# Shaping a minibinder for endonuclease III

The target is endonuclease III from Coprothermobacter, a member of a family of DNA repair enzymes.

Target sequence, possibly a single domain: MHTLISLLLAFQPDPNWWPGSSSFEIAVSAVLTQNTSWNNVSKAMERLAKSGINNWEQILKAKDLETIINPAGFYRRKATTLRELAMLMQKDPIPSREELLNVKGIGPETADSILLYALGKPEMVVDSYTYRVLRNCGLVNGPFNYEQIKQLLITTLGQDSTNVDILKRLHAAFVEVAKNYCKKKPHCVECPLNKKEGLPKESPPFNC

The site combines a loop rich in tryptophan and proline with nearby helices bearing both charged and nonpolar side chains. The starting minibinder has 65 residues and meets it mainly through helices 1 and 3.

Starting binder: MSIWVLFGEAKRNPDDDDLLRRLGQAAAAQGDSQFRALMHAVEGSPDEEALRRMLERAQRLAREQ

Here is the predicted structure of the unmutated complex.
Amino acid sequence: MHTLISLLLAFQPDPNWWPGSSSFEIAVSAVLTQNTSWNNVSKAMERLAKSGINNWEQILKAKDLETIINPAGFYRRKATTLRELAMLMQKDPIPSREELLNVKGIGPETADSILLYALGKPEMVVDSYTYRVLRNCGLVNGPFNYEQIKQLLITTLGQDSTNVDILKRLHAAFVEVAKNYCKKKPHCVECPLNKKEGLPKESPPFNC
Amino acid sequence: MSIWVLFGEAKRNPDDDDLLRRLGQAAAAQGDSQFRALMHAVEGSPDEEALRRMLERAQRLAREQ
Repeated sequence: MHTLISLLLAFQPDPNWWPGSSSFEIAVSAVLTQNTSWNNVSKAMERLAKSGINNWEQILKAKDLETIINPAGFYRRKATTLRELAMLMQKDPIPSREELLNVKGIGPETADSILLYALGKPEMVVDSYTYRVLRNCGLVNGPFNYEQIKQLLITTLGQDSTNVDILKRLHAAFVEVAKNYCKKKPHCVECPLNKKEGLPKESPPFNC
Repeated sequence: MSIWVLFGEAKRNPDDDDLLRRLGQAAAAQGDSQFRALMHAVEGSPDEEALRRMLERAQRLAREQ
């Protein structure tokens, strides 16, 4: 685990991987990305901006929010989630993880994405890409368990787990590796986890 | 102006150097990773390679002073 995390961080991805001009846009897009593509989210975000919806009060006042965010899919559920999130954010602009998790339609991945990327809080984001890389490298077994993997990464990082930039870089590295190298059929020969430049060659490759 | 509006307009007008410069400048103002994030947003599009070249051009135009 330590060696895998060191190789991922040596990959040096940019820590500000999440698109958005504001914490509002990042938080809204974190809700909208559920079960859809970033291409669809980008269409919905453009429509929100063109409709003059740039803050939480404007979410609550929007007459046609479902129609505006339609490109993101599941738009009735997502609109309900956005309205509940807006009420929370107006009351507490830096809500706790527990408060975010109590919003219907916000699970652990979305809550941690909001905390890390929108609010600058040191919460490790875990997703299916994280799980796939760890499973294919033989470091986790069994079904995907979000909180178990999050705790494993936090424990391995130690004091680095409080560094927002490290957590953003680690999340982005897992996604990049999963998308480009560690797919359903892993391409381990060219994978950064197998041939990391600048690291000692004595580091063994992981199981793929 | 929202980076999402600039991104949408640039996709519809990929040869408009003024739009591309504004997009690149907006991405640079948000940090270098905003360009990588926009590259992620074009992934899986039918014209992904052309959009990647557009984004690279936007970054280059923003770096010209």

All the complexes here are computer models, and every binding outcome is a prediction, not a measurement. Each candidate adds mutations to the current lead, the best binder so far, and is compared with it.

## Helix 3 and its surroundings

The binder's Q30 rests on the target's S21, S33 lies against the target's D14 and N16, and S45 grazes the target's N39. Can a candidate with Q30M, S33G and S45L out-bind the starting design?

No, it is predicted to fall far short, with no reliable placement on the target. Glycine may loosen helix 3 while removing a hydrogen bond to the target's N16 backbone, but the three effects cannot be separated.

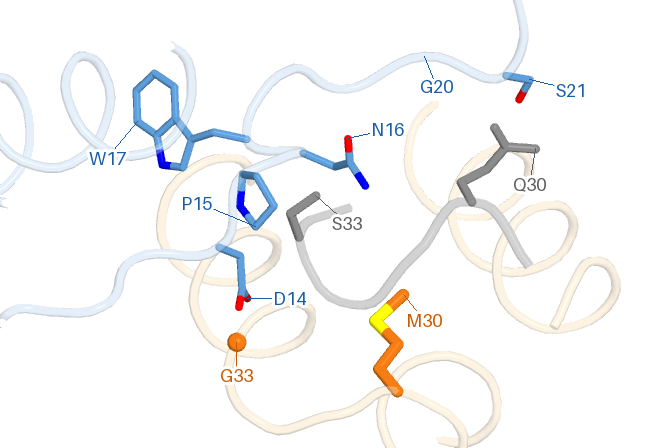
S33G and Q30M are overlaid on the earlier pose near the target's D14, N16 and S21, with old side chains gray, new ones orange and target residues blue. In every panel, a dashed line is a polar contact in that particular model; some don't hold up in repeat predictions, and the text doesn't count them.

The binder's H40 touches the target's W17 and hydrogen-bonds to its W38 and K179. S45 sits in a loop, and E49 makes no lasting target contact. Is binding gained or reduced with H40W, S45V and E49A?

Gained, in the prediction, and this becomes the current lead. W40 lies against the target's W17, V175 and K179, V45 meets its N39, and A49 stays off the interface. The larger ring plausibly buries enough nonpolar surface to repay the lost hydrogen bonds, though valine may help too.

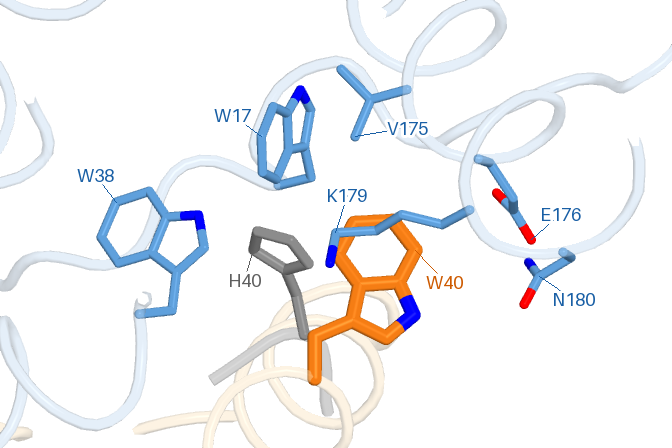
H40W is shown with the target's W17, W38, V175 and K179.

The binder's F7 leans on the target's S42, R12 forms a salt bridge with the target's E46, and S33 now touches the target's D14 and W17. Is a candidate with F7T, R12L and S33R worse at binding than the current lead?

Yes, it is predicted to be much worse, and its position is uncertain. It gives up an aromatic contact and a charge pair, while arginine may crowd the loop.

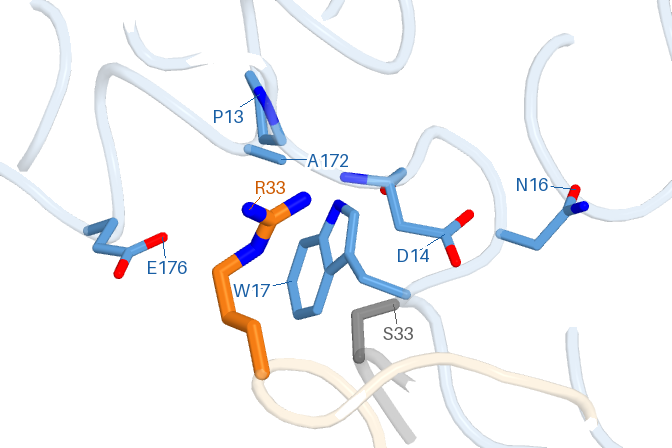
S33R is overlaid on the earlier pose beside the target's D14, N16 and W17.

## Polar contacts along helices 1 and 3

The binder's S2 hydrogen-bonds to the target's E25, while G8 skims the same target residue, E46, that R12 pairs with. Are S2H, G8Y and R12A favourable or unfavourable for binding?

Strongly unfavourable, by the prediction, with no dependable binding mode. Tyrosine may not fit where glycine sat, and both polar contacts are at stake.

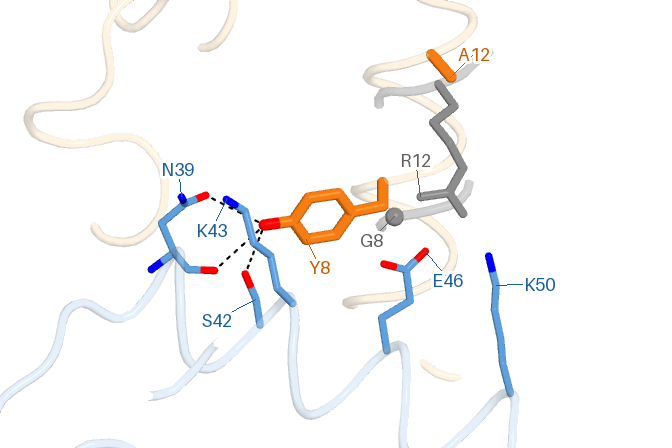
G8Y and R12A are shown near the target's S42, E46 and K50.

Consider Q30N, S33H and W40A. The binder's Q30 hydrogen-bonds to the target's G20 backbone, S33 to the target's D14, and W40 covers the target's W17, V175 and K179. Do these mutations raise, lower or preserve binding?

They lower predicted binding. The shorter N30 loses steady contact, H33 only brushes the loop, and A40 touches just the target's W38. All three positions seem to give up useful contact.

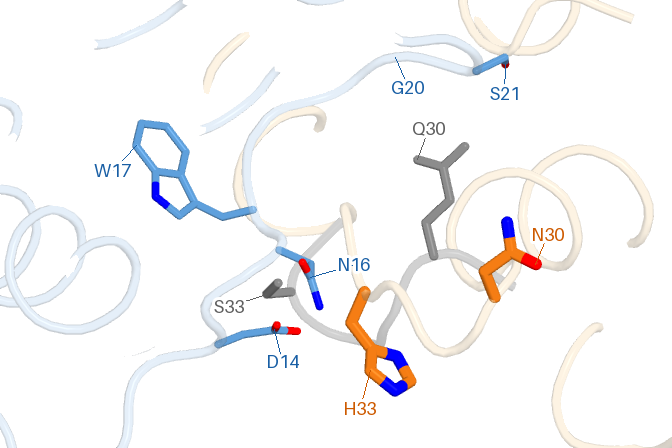
S33H and Q30N are shown with the target's D14, N16, W17 and G20.

The binder's E9 pairs with the target's K50, D32 grazes the target's D14, and S2 bonds to the target's E25. Do S2D, E9D and D32S represent an improvement in binding?

No, a large predicted regression, without a trustworthy pose. One suspect is D2, which would put a negative charge beside the target's acidic E25.

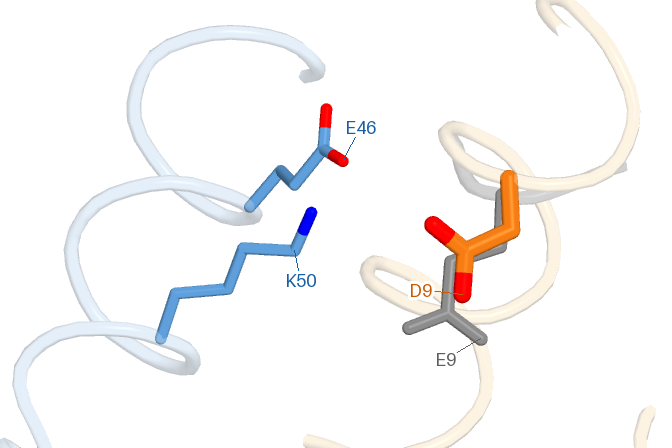
E9D is shown with the target's E46 and K50.

## Against the target's tryptophan loop

The binder's Q34 hydrogen-bonds to the backbone of the target's N16 and W18, and W40 rests on the target's W17, V175 and K179. Can a candidate with Q34R and W40R out-bind the current lead?

No, its modelled binding is far weaker. R34 bonds to the target's S21 instead, and R40 touches the target's W17 and W38 but brings positive charge near its K179. Helix 1 loses contacts too, suggesting that the arginines disturb the wider fit.

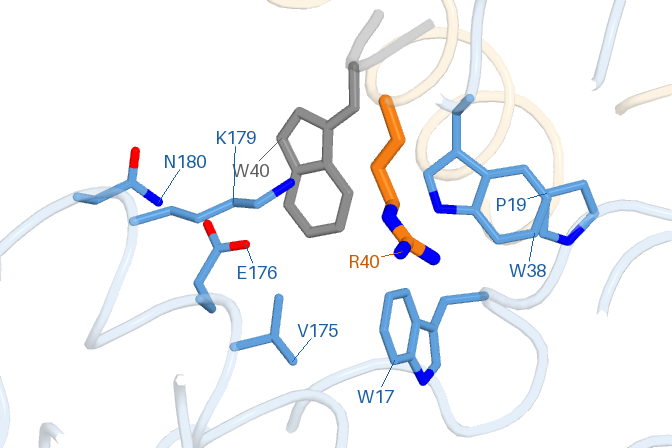
W40R is shown among the target's W17, W38, V175 and K179.

The binder's G31 barely reaches the target's D14, Q34 bonds to the loop backbone, and E9 pairs with the target's K50. Is binding gained or reduced with E9D, G31S and Q34V?

Gained, by a wide predicted margin, and all three are carried forward. S31 hydrogen-bonds to the target's D14 and touches its N16, while V34 settles on the target's W17 and P19. D9 keeps the salt bridge, though it sits near the target's acidic E46. The likeliest gains are the new hydrogen bond and a compact nonpolar group against two rings, but neither is tested alone.

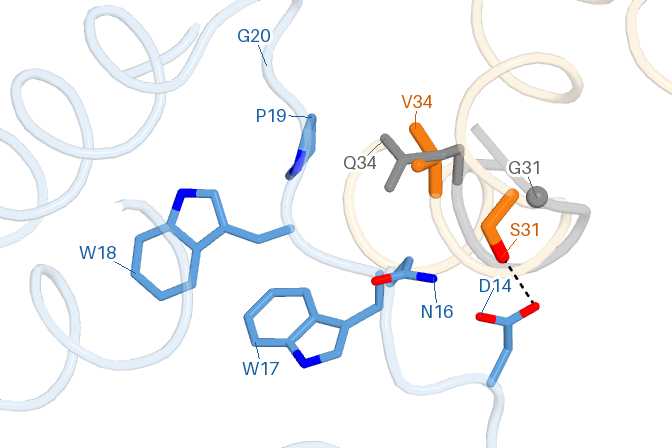
Q34V and G31S are shown against the target's D14, N16, W17 and P19.

The binder's W4 spans the target's P19, W38, S42, M45 and E46. V34 sits on the target's W17 and P19, and A41 on its W38. Is a candidate with W4F, V34R and A41L worse at binding than the current lead?

Yes, far worse in the model. F4 keeps much of the patch but loses the target's W38, R34 trades its ring contacts for a backbone hydrogen bond, and L41 spreads onto the target's P19 and S42. Arginine at 34 has now appeared in two large losses, so it probably suits this surface poorly.

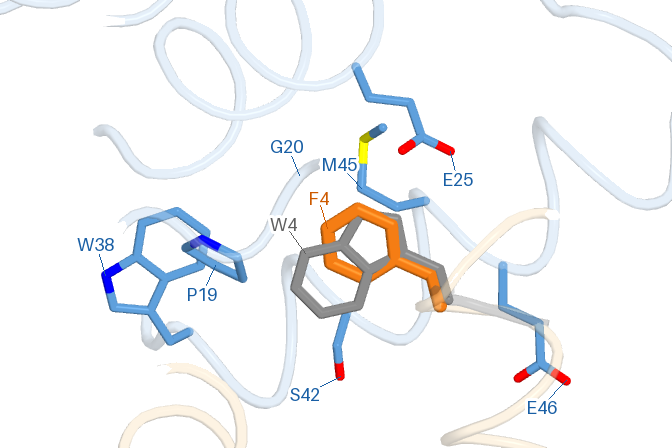
W4F is shown with the target's P19, W38, S42, M45 and E46.

The binder's K11 brushes the target's N39 and S42, S33 lies on the target's D14 and W17, and A41 touches the target's W38. Are K11L, S33A and A41L favourable or unfavourable for binding?

Unfavourable, as predicted. A33 and L41 keep the same partners, but L11 makes no steady contact and the binder's V45 leaves the target's N39. Leucine at 41 may nudge the end of helix 3 away, although the contacts offer no firm explanation.

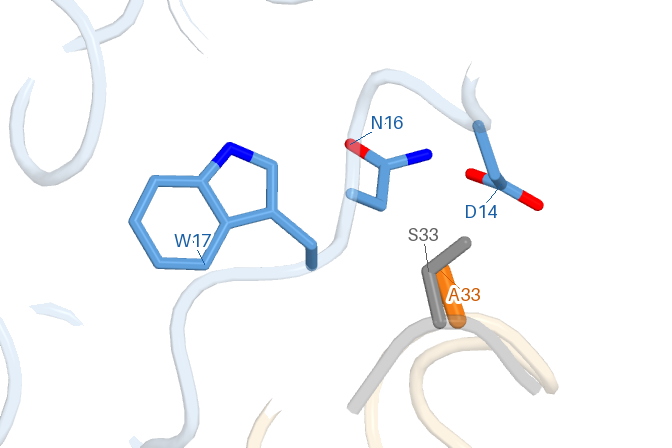
S33A is shown beside the target's D14, N16 and W17.

## Across the helical faces

Consider V5W and R36Y. The binder's V5 rests on the target's K50, and R36 forms a salt bridge with the target's E176. Do these mutations raise, lower or preserve binding?

They sharply lower predicted binding and leave the placement unresolved. Tryptophan may be too large at 5, and tyrosine cannot replace arginine's charge.

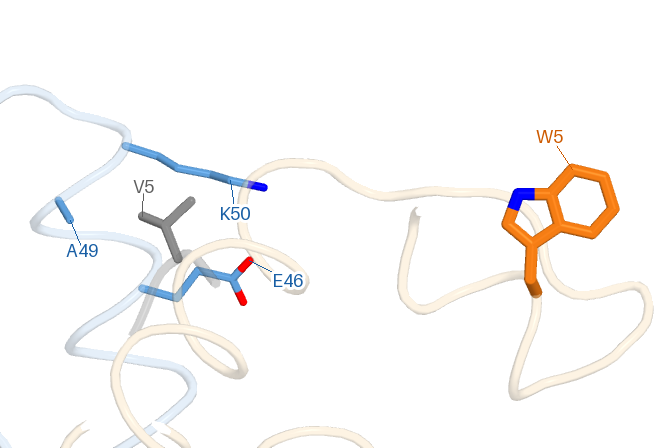
V5W is overlaid on the earlier pose near the target's E46, A49 and K50.

The binder's G8 skims the target's E46, S33 touches the target's D14 and W17, and R36 pairs with the target's E176. Do G8A, S33D and R36M represent an improvement in binding?

No, the prediction is a steep regression. A8 meets the target's E46 and M36 its W17, but the salt bridge is gone. D33 bonds to the backbone of the target's D14 while placing like charges together. Poorer electrostatics probably outweigh the added packing.

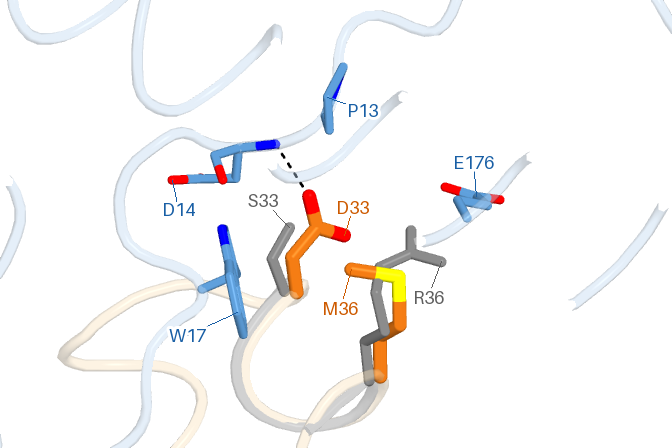
S33D and R36M are shown with the target's D14, W17 and E176.

The binder's W4 covers a broad patch around the target's M45, A37 sits on the target's W17 and P19, and V45 touches the target's N39. Can a candidate with W4S, A37D and V45L out-bind the current lead?

No, it is predicted to fall far behind, with no convincing pose. Serine presumably leaves a gap, and aspartate would bury a charge against nonpolar rings.

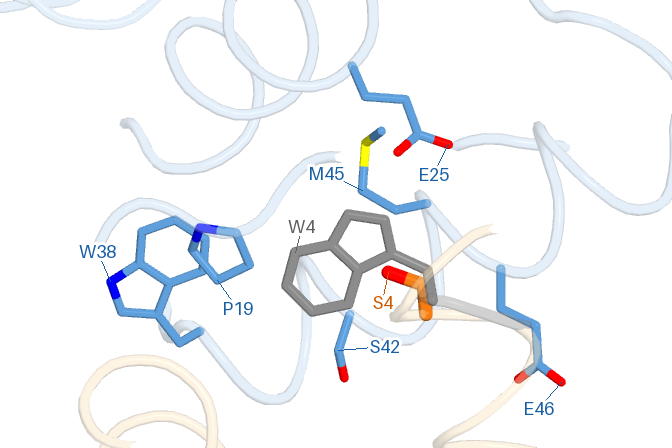
W4S is overlaid on the earlier pose among the target's P19, W38, S42 and M45.

The binder's G8 and R12 both face the target's E46, the latter in a salt bridge, and S33 touches the target's D14 and W17. Is binding gained or reduced with G8E, R12D and S33A?

Greatly reduced, the model suggests. E8 hydrogen-bonds to the target's S42 and touches its K43 and E46, A33 keeps its partners, and D12 loses steady contact. Breaking the salt bridge and adding acids near a glutamate is the likely cost.

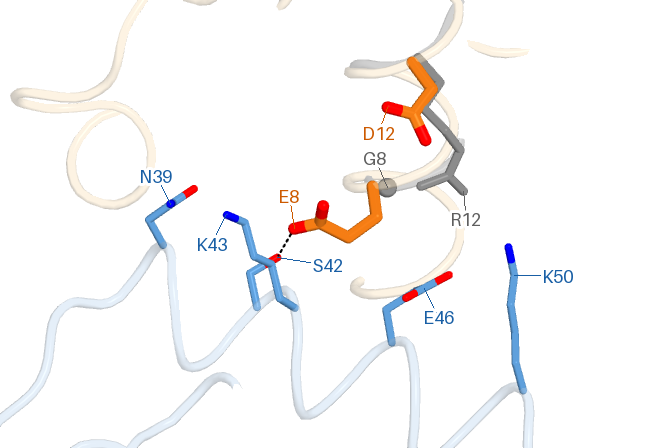
G8E and R12D are shown near the target's S42, K43, E46 and K50.

The binder's V5 leans on the target's K50, and A37 on the target's W17 and P19. Is a candidate with V5P and A37G worse at binding than the current lead?

Yes, much worse by prediction, and it cannot be placed with confidence. Proline and glycine both tend to destabilize helices, so both contact faces may suffer.

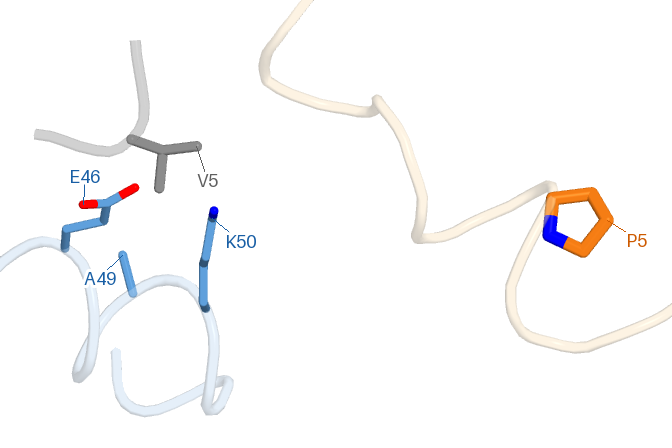
V5P is overlaid on the earlier pose beside the target's E46, A49 and K50.

The binder's S33 lies against the target's D14 and W17, while L51, in helix 4, has no lasting target contact. Are S33A and L51F favourable or unfavourable for binding?

Favourable, in the prediction, and both are kept. A33 has the same partners and F51 stays off the target, so contacts do not explain the gain. Alanine may steady helix 3, or phenylalanine may improve the binder's own packing. S33A also appears in two weaker candidates, whose other mutations may account for those losses.

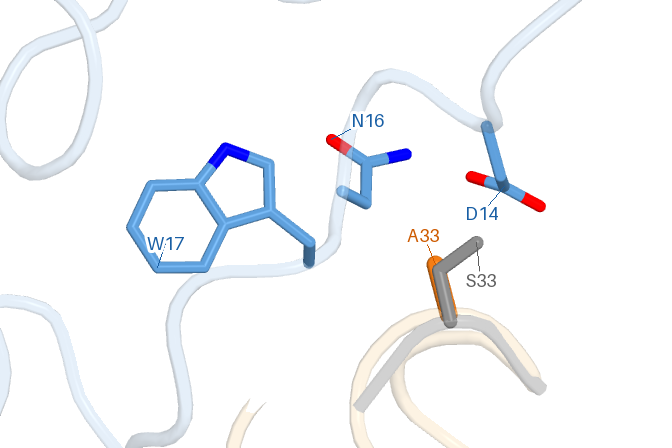
S33A is shown with the target's D14, N16 and W17.

## The whole interface

This candidate is the best overall, with a confidently modelled interface and far better predicted binding than the start. It carries E9D, G31S, S33A, Q34V, H40W, S45V, E49A and L51F.

Final binder: MSIWVLFGDAKRNPDDDDLLRRLGQAAAAQSDAVFRALMWAVEGVPDEAAFRRMLERAQRLAREQ

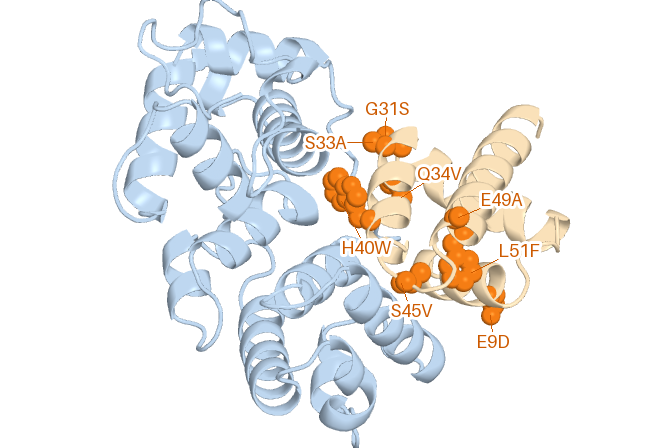
The final complex shows the target in pale blue, the binder in pale orange and the side chains that differ from the start as orange spheres.

What does this target want from a binder? Because the mutations come in groups, preferences at single positions remain inferences. The predictions favor two large aromatic anchors: W4 across the target's P19, W38 and M45, and W40 against its W17, V175 and K179. Between them, they favor compact nonpolar side chains at binder positions 33, 34, 37 and 41, against the target's W17, P19 and W38, with valines at 5 and 45.

Around that core, the favored designs hydrogen-bond through S2 to the target's E25, Q30 to its loop backbone and S31 to its D14. They also pair charges: binder D9 with target K50, binder R12 with target E46, and binder E43 with target K179. Every candidate that replaces the binder's R12 or R36 fares far worse.

The predictions argue against shrinking the anchors, putting bulky or charged residues at 33, 34 or 37, placing like charges near the target's D14, E25 or K179, and adding proline or glycine to the contact helices.